Shaping a nanobody against a helical face of RecX

The surface covered by the binder was a largely helical face of the regulatory protein RecX from an Actinomycetes bacterium, where nonpolar side chains lay between charged residues and an adjoining loop. The binder was a nanobody, with three variable loops, CDR1 to CDR3, on a supporting framework. All structures and outcomes were computational predictions, and none was confirmed by experiment.

Target sequence: MDDELAESALATITPEDELVRARALVDRKLISLRCDDREQSARRLVAYLRRRGYGGSIAFTVVSEALDLHDVQMDG

Starting nanobody: QVQLVETGGGLVQPGGSLRLSCTASGFTDSDAFLTWYRQAPGKQRELVAVIDSDGSFTNYTDSVRGRFTISRDNTKNMVYLQMNSLKPEDTAVYYCNVFGSSSWGQGTQVTVSS

Folding the sequences together gives this model.
Amino acid sequence: MDDELAESALATITPEDELVRARALVDRKLISLRCDDREQSARRLVAYLRRRGYGGSIAFTVVSEALDLHDVQMDG
Amino acid sequence: QVQLVETGGGLVQPGGSLRLSCTASGFTDSDAFLTWYRQAPGKQRELVAVIDSDGSFTNYTDSVRGRFTISRDNTKNMVYLQMNSLKPEDTAVYYCNVFGSSSWGQGTQVTVSS
């Protein structure tokens, strides 16, 4: 009905260059990671982004995309 | 393996409140997001709320924003969902989980009925 998540996503999109860079970092890290356990992979990738200074919003978004965690998608 | 125990569900009238609790064990808590999901009859499970490991980031699905509050207590490995201004459409089984995990608990039933 209402697009409150869309407004939140717009706030996340404001640092567009940050998002693009975080995606590239995760894609590269994922190649070397090669872990079968999705929870462990998610933890490692989130930790990796946080050590590089990315906040929780970007980390959640980027890692969700990279690991295809769409069975738990936020509406949007 | 992660073990999840959800509690605090029940029957409540529209406009009422409930506080759900979840004990999550069997995981390392560094940098893990904790989440609440719900599944209404005949629908797919949907993410309701998420919280960062230190609580600095939270987010919510649109239909609950402003009414639900996720919080966590890392000393007890607990995550909570405070649900206010409950509506019939909030009726569902509520589950907590660790981000990325495909292991689910039994959930806790929330029923909002006039």

Residues were numbered sequentially along each chain, without an antibody numbering scheme. Each round applied several changes to the incumbent, the best nanobody up to that point.

In the first round, the variant with Ser30Glu, Asn59Ser and Phe99Tyr had an estimated affinity close to that of the starting design, which remained the incumbent. In CDR3, Phe99 had rested against the target's Ala42, Val46, Phe60, Val63, Ser64 and Leu69. Tyrosine kept only Phe60, Ser64 and Leu69 in a shifted pose, but its hydrogen bond to Ser64 may have compensated. Ser59 in CDR2 lost the target's Met74, and position 30 in CDR1 made no lasting contact either way.

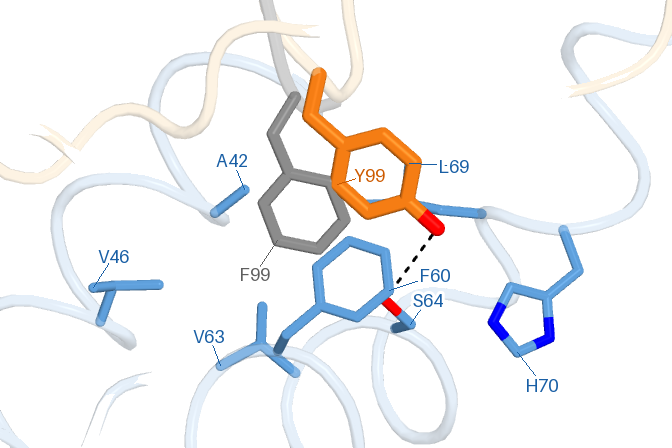
Phe99Tyr near the target's Phe60, Ser64 and Leu69, with the old side chain gray, the new one orange and target residues blue. Only one of the repeated predictions is pictured each time, with dashes for its possible hydrogen bonds; the text counts only contacts that most of the models share.

With Asp31Asn, Asp52Gly and Thr58Ser, predicted affinity fell sharply, and the changes were discarded. The variant could not be placed reliably on the target. In CDR2, Asp52 had formed a salt bridge with the target's Arg50, which glycine cannot do. That loss was the likeliest cause, since Asp31 in CDR1 had only grazed the target and Thr58 had no steady partner.

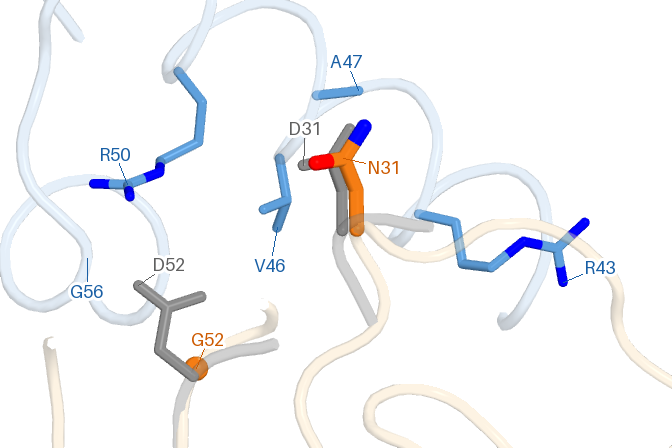
Asp31Asn and Asp52Gly near the target's Arg43, Ala47 and Arg50.

The third round combined Phe57Trp and Phe99Leu, which raised the computed affinity and gave a new incumbent. The larger ring of Trp57 in CDR2 kept the target's Gly56 and Ser57 and also reached its Phe60. Leu99 retained only the target's Ala42, Phe60 and Leu69, while the framework's Val2 gained a contact with its Glu39. The added aromatic contact plausibly helped, although the two changes were not separated.

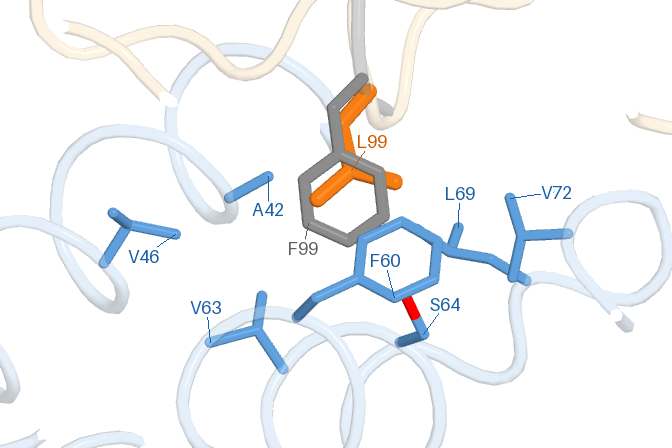
Phe99Leu among the target's Ala42, Val46, Phe60 and Leu69.

Predicted binding under Asp31Leu and Phe33Leu was impaired, so the incumbent stood. Phe33 in CDR1 had covered the target's Val46, Gly56, Ala59 and Phe60, whereas leucine reached only Val46 and Phe60. Leu31 merely brushed the target's Ala47, against which aspartate had rested. Nonpolar character alone seemed insufficient at position 33, where a broad ring covered more surface.

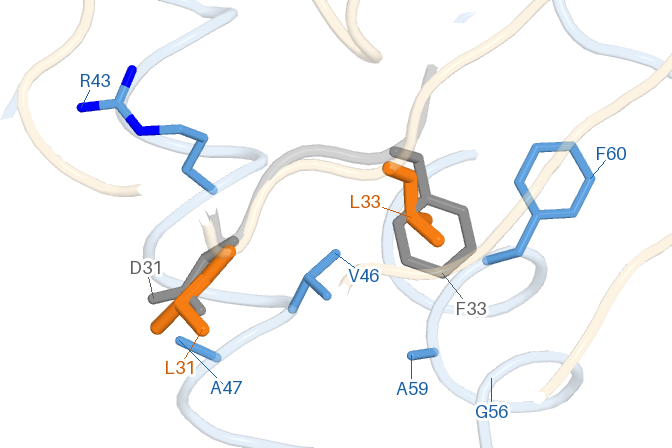
Phe33Leu and Asp31Leu beside the target's Val46, Ala47 and Phe60.

The CDR1 changes Phe27Trp and Phe33Val were predicted to weaken binding and were rejected. The short Val33 touched only the target's Val46, again suggesting a need for reach. Trp27 lost the faint contacts of phenylalanine with the target's Glu39 and Arg43.

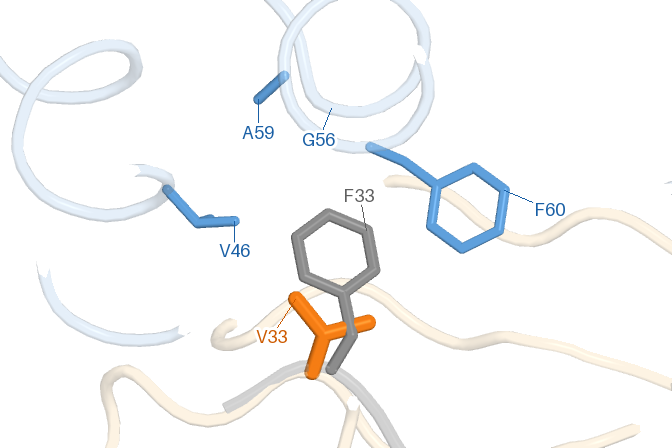
Phe33Val facing the target's Val46, Gly56, Ala59 and Phe60.

The variant carrying Asp54Ser and Ser102Glu was estimated to bind more tightly and became the incumbent. Ser54 in CDR2 gave up a salt bridge with the target's Arg50. In CDR3, however, Glu102 reached the target's Arg38, which serine had not, and the backbone of the binder's Gly100 formed a hydrogen bond with it. A long acidic side chain suits an arginine neighbor, and this new attachment probably outweighed the loss.

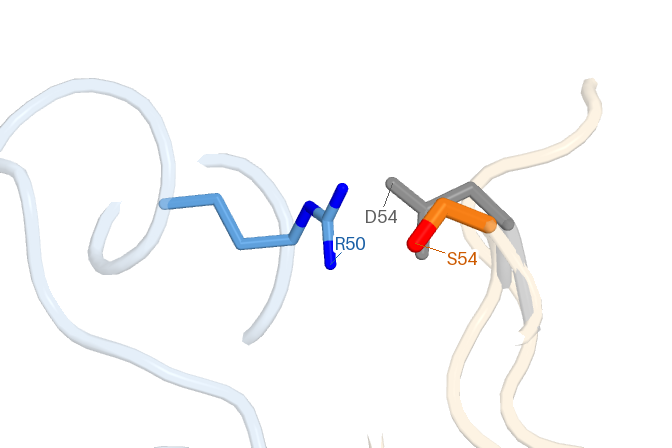
Asp54Ser beside the target's Arg50.

When the binder carried Asp31Ile and Ser56Asp, its modelled affinity fell, and neither was kept. Ile31 lost the target's Ala47, and position 56 in CDR2 had no stable contact before or after. The hydrogen bond from Gly100 to the target's Arg38 also disappeared, suggesting effects beyond the altered sites.

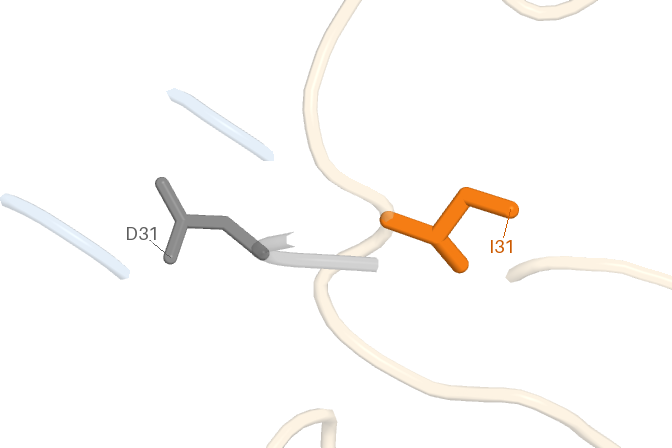
Asp31Ile, with the old binder laid onto the new pose and no target residue near enough to draw.

The eighth round made the reversions Trp57Phe and Leu99Phe, which lowered the predicted affinity and were dropped. Phe99 recovered its broad nonpolar contacts, but Phe57 no longer reached the target's Phe60, and the binder's Val2, Asp31 and Ala32 lost contacts too. Fuller packing at position 99 apparently could not offset these losses.

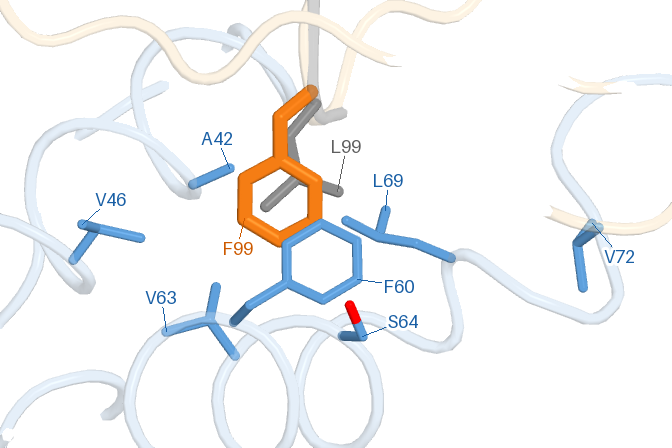
Leu99Phe among the target's Val46, Phe60, Val63 and Leu69.

Computed binding under Asp52Gly and Ser53Lys was severely impaired, leaving the incumbent in place. No dependable pose emerged. Both original CDR2 residues had engaged the target's Arg50, Asp52 by a salt bridge and Ser53 by a hydrogen bond. Removing the acid and adding a positive charge beside an arginine was probably unfavorable on both counts.

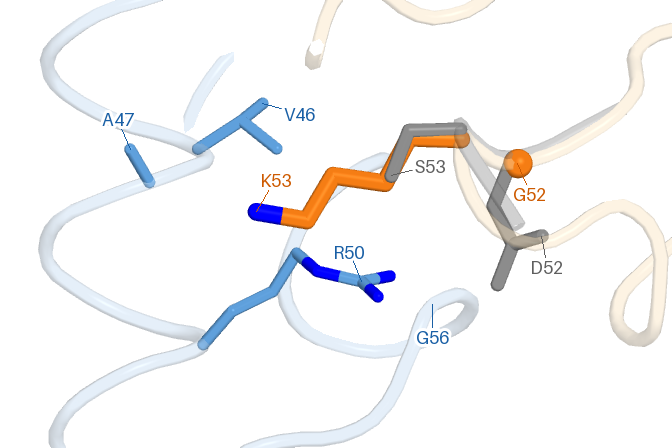
Ser53Lys and Asp52Gly near the target's Arg50 and Gly56, with the variant laid onto the earlier pose.

Ala32Gln in CDR1 and Trp57Leu in CDR2 were predicted to weaken binding greatly and were set aside. The variant's placement was uncertain. Glutamine may have been too large where alanine met the target's Arg43, and leucine lacked the flat ring that had spanned its Gly56, Ser57 and Phe60.

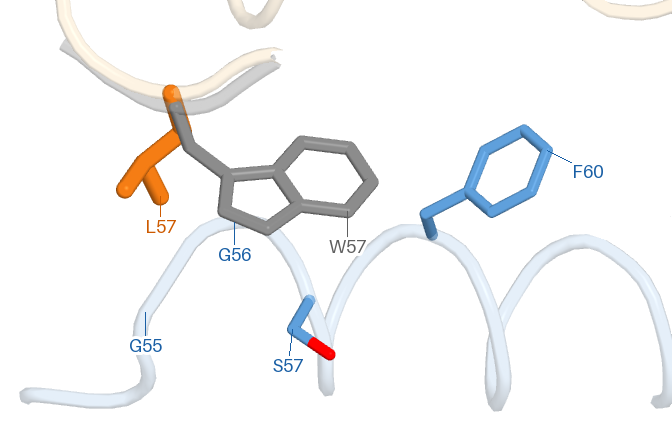
Trp57Leu near the target's Gly56, Ser57 and Phe60, with the variant laid onto the earlier pose.

The Asp31Ser and Leu99Ile variant had a far lower estimated affinity and was rejected. Isoleucine touched the target's Phe60 and Leu69 just as leucine had, but Ser31 lost its Ala47, and both Gly100 and Glu102 released its Arg38. Isoleucine branches close to the backbone and may have disturbed CDR3, though the serine could equally have contributed.

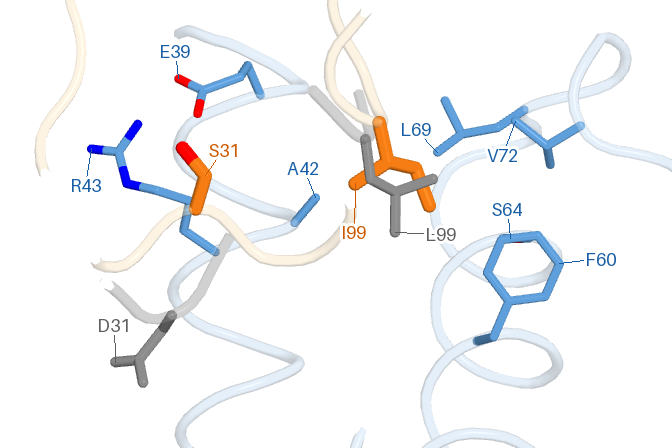
Leu99Ile and Asp31Ser near the target's Arg43, Phe60 and Leu69.

With Ala32Thr, Gly100Pro and Glu102Asp, expected affinity dropped steeply, and the incumbent was retained. No trustworthy complex was obtained. Proline restricts the backbone and aspartate is shorter than glutamate, so either might have broken the CDR3 hold on the target's Arg38. Threonine also added bulk beside its Arg43.

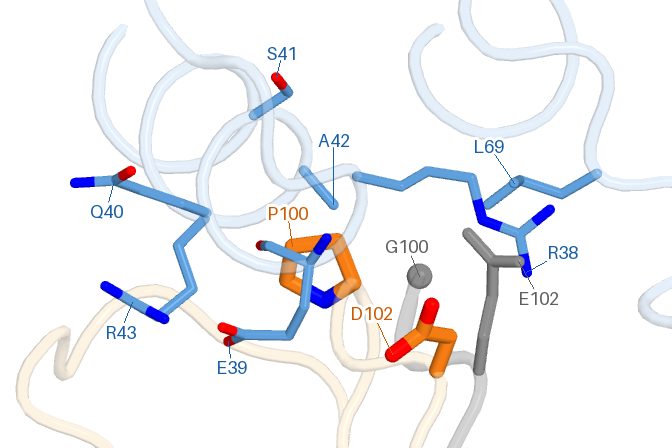
Gly100Pro and Glu102Asp near the target's Arg38 and Glu39, with the variant laid onto the earlier pose.

The thirteenth round paired Phe33Gln with Ser54Asp, lowering the computed affinity, and was not carried forward. Asp54 restored the salt bridge with the target's Arg50. Gln33 still touched the target's Val46 and Phe60 and formed a hydrogen bond with the backbone of its Gly56. Even so, a polar amide was probably a poor substitute for a ring on this nonpolar patch.

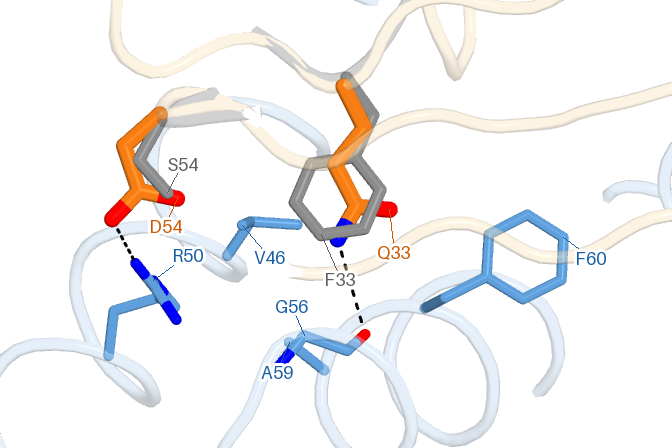
Phe33Gln and Ser54Asp near the target's Val46, Arg50, Gly56 and Phe60.

Modelled binding under Asp31Glu, Trp57Arg and Gly100Ser was much impaired, and all three were discarded. The variant had no reliable position. The original residues had contacted the target's Ala47, Phe60 and Arg38, respectively, so three parts of the interface were altered at once and no single cause could be assigned.

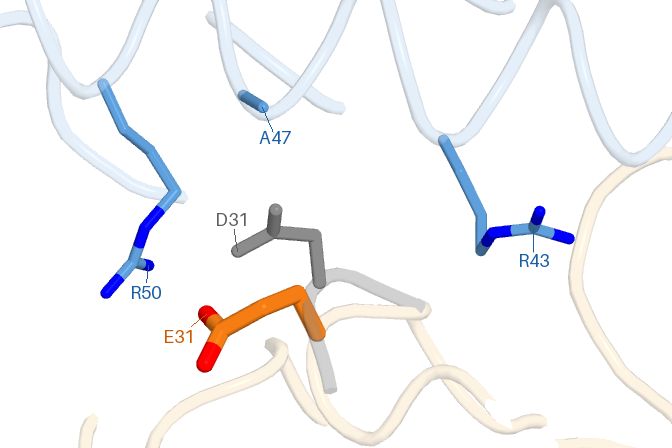
Asp31Glu near the target's Arg43, Ala47 and Arg50, with the variant laid onto the earlier pose.

Asp29Ser in CDR1 and Ser53Gly in CDR2 were predicted to leave binding about the same, so the incumbent stayed. They removed a salt bridge with the target's Arg43 and a hydrogen bond with its Arg50, respectively, while Phe33 regained the target's Ala59. Both polar bonds appeared dispensable, perhaps because water competes for such partners.

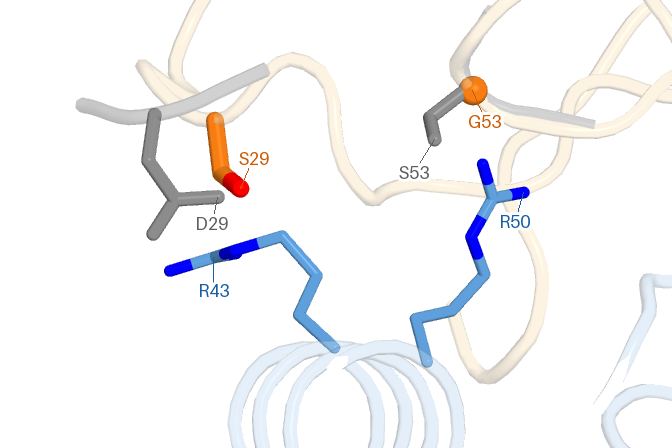
Asp29Ser and Ser53Gly beside the target's Arg43 and Arg50.

Affinity for the Phe27His and Asp29Gly variant was estimated to be far lower, and it was rejected. His27 only skimmed the target's Arg43, against which phenylalanine had lain, while Gly29 made no lasting contact and Gly100 lost its bond to the target's Arg38. Since the salt bridge at position 29 had seemed dispensable, the missing phenyl ring or a more flexible CDR1 was the likelier cause.

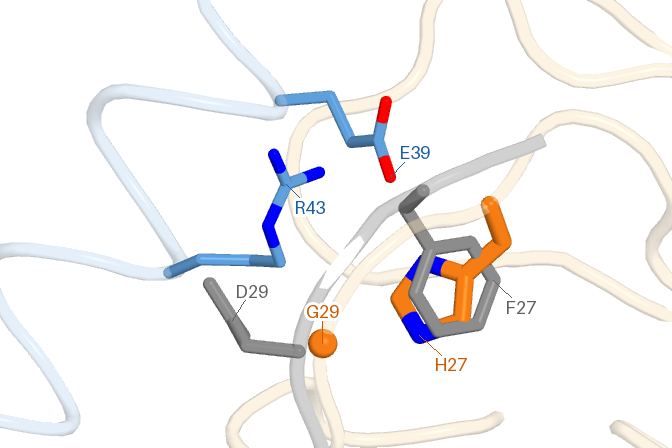
Phe27His and Asp29Gly near the target's Glu39 and Arg43.

When the binder carried Asp29Phe, Ser54Asp and Leu99Phe, predicted affinity rose, and the variant became the incumbent. Phe99 extended beyond the target's Phe60 and Leu69 to its Ala42, Val46, Val63, Ser64 and Val72, this time with Trp57 present. Asp54 again formed a salt bridge with the target's Arg50. Phe29 gave up the bridge to the target's Arg43 and found no steady partner, but Asp31 now met that arginine and Phe33 broadened its contacts. The individual contributions remained unresolved.

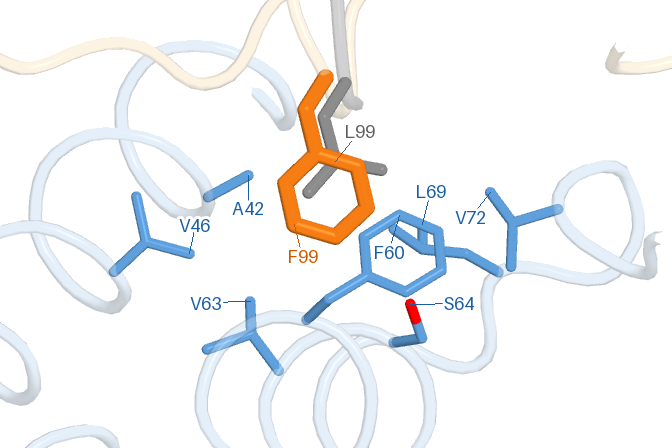
Leu99Phe among the target's Ala42, Val46, Phe60, Val63, Leu69 and Val72.

This variant was the best overall, with a confidently modelled interface and a predicted affinity far above that of the start. Positions 54 and 99 had returned to their original residues, leaving Asp29Phe, Phe57Trp and Ser102Glu as the net changes.

Final nanobody: QVQLVETGGGLVQPGGSLRLSCTASGFTFSDAFLTWYRQAPGKQRELVAVIDSDGSWTNYTDSVRGRFTISRDNTKNMVYLQMNSLKPEDTAVYYCNVFGSESWGQGTQVTVSS

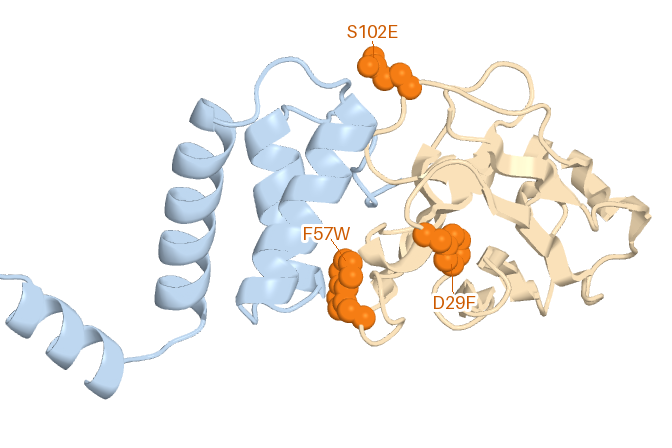
The whole final complex, with the target pale blue, the binder pale orange and side chains that differ from the start as orange spheres.

Taken together, the predictions favored aromatic cover of the nonpolar patch around the target's Phe60, supplied by the binder's Phe33, Trp57 and Phe99, although position 99 also tolerated leucine or tyrosine in some combinations. Around this core they favored acidic partners for the target's arginines: Asp52, with optional support from Asp54, at Arg50, and Glu102, alongside the Gly100 backbone, at Arg38. Near the target's Arg43, they favored keeping Phe27, Asp31 and the small Ala32. They disfavored smaller or polar residues at positions 33 and 57, loss of the acid at 52, and replacement of Gly100. Because changes always came in groups, these preferences were inferred from recurring patterns rather than isolated tests.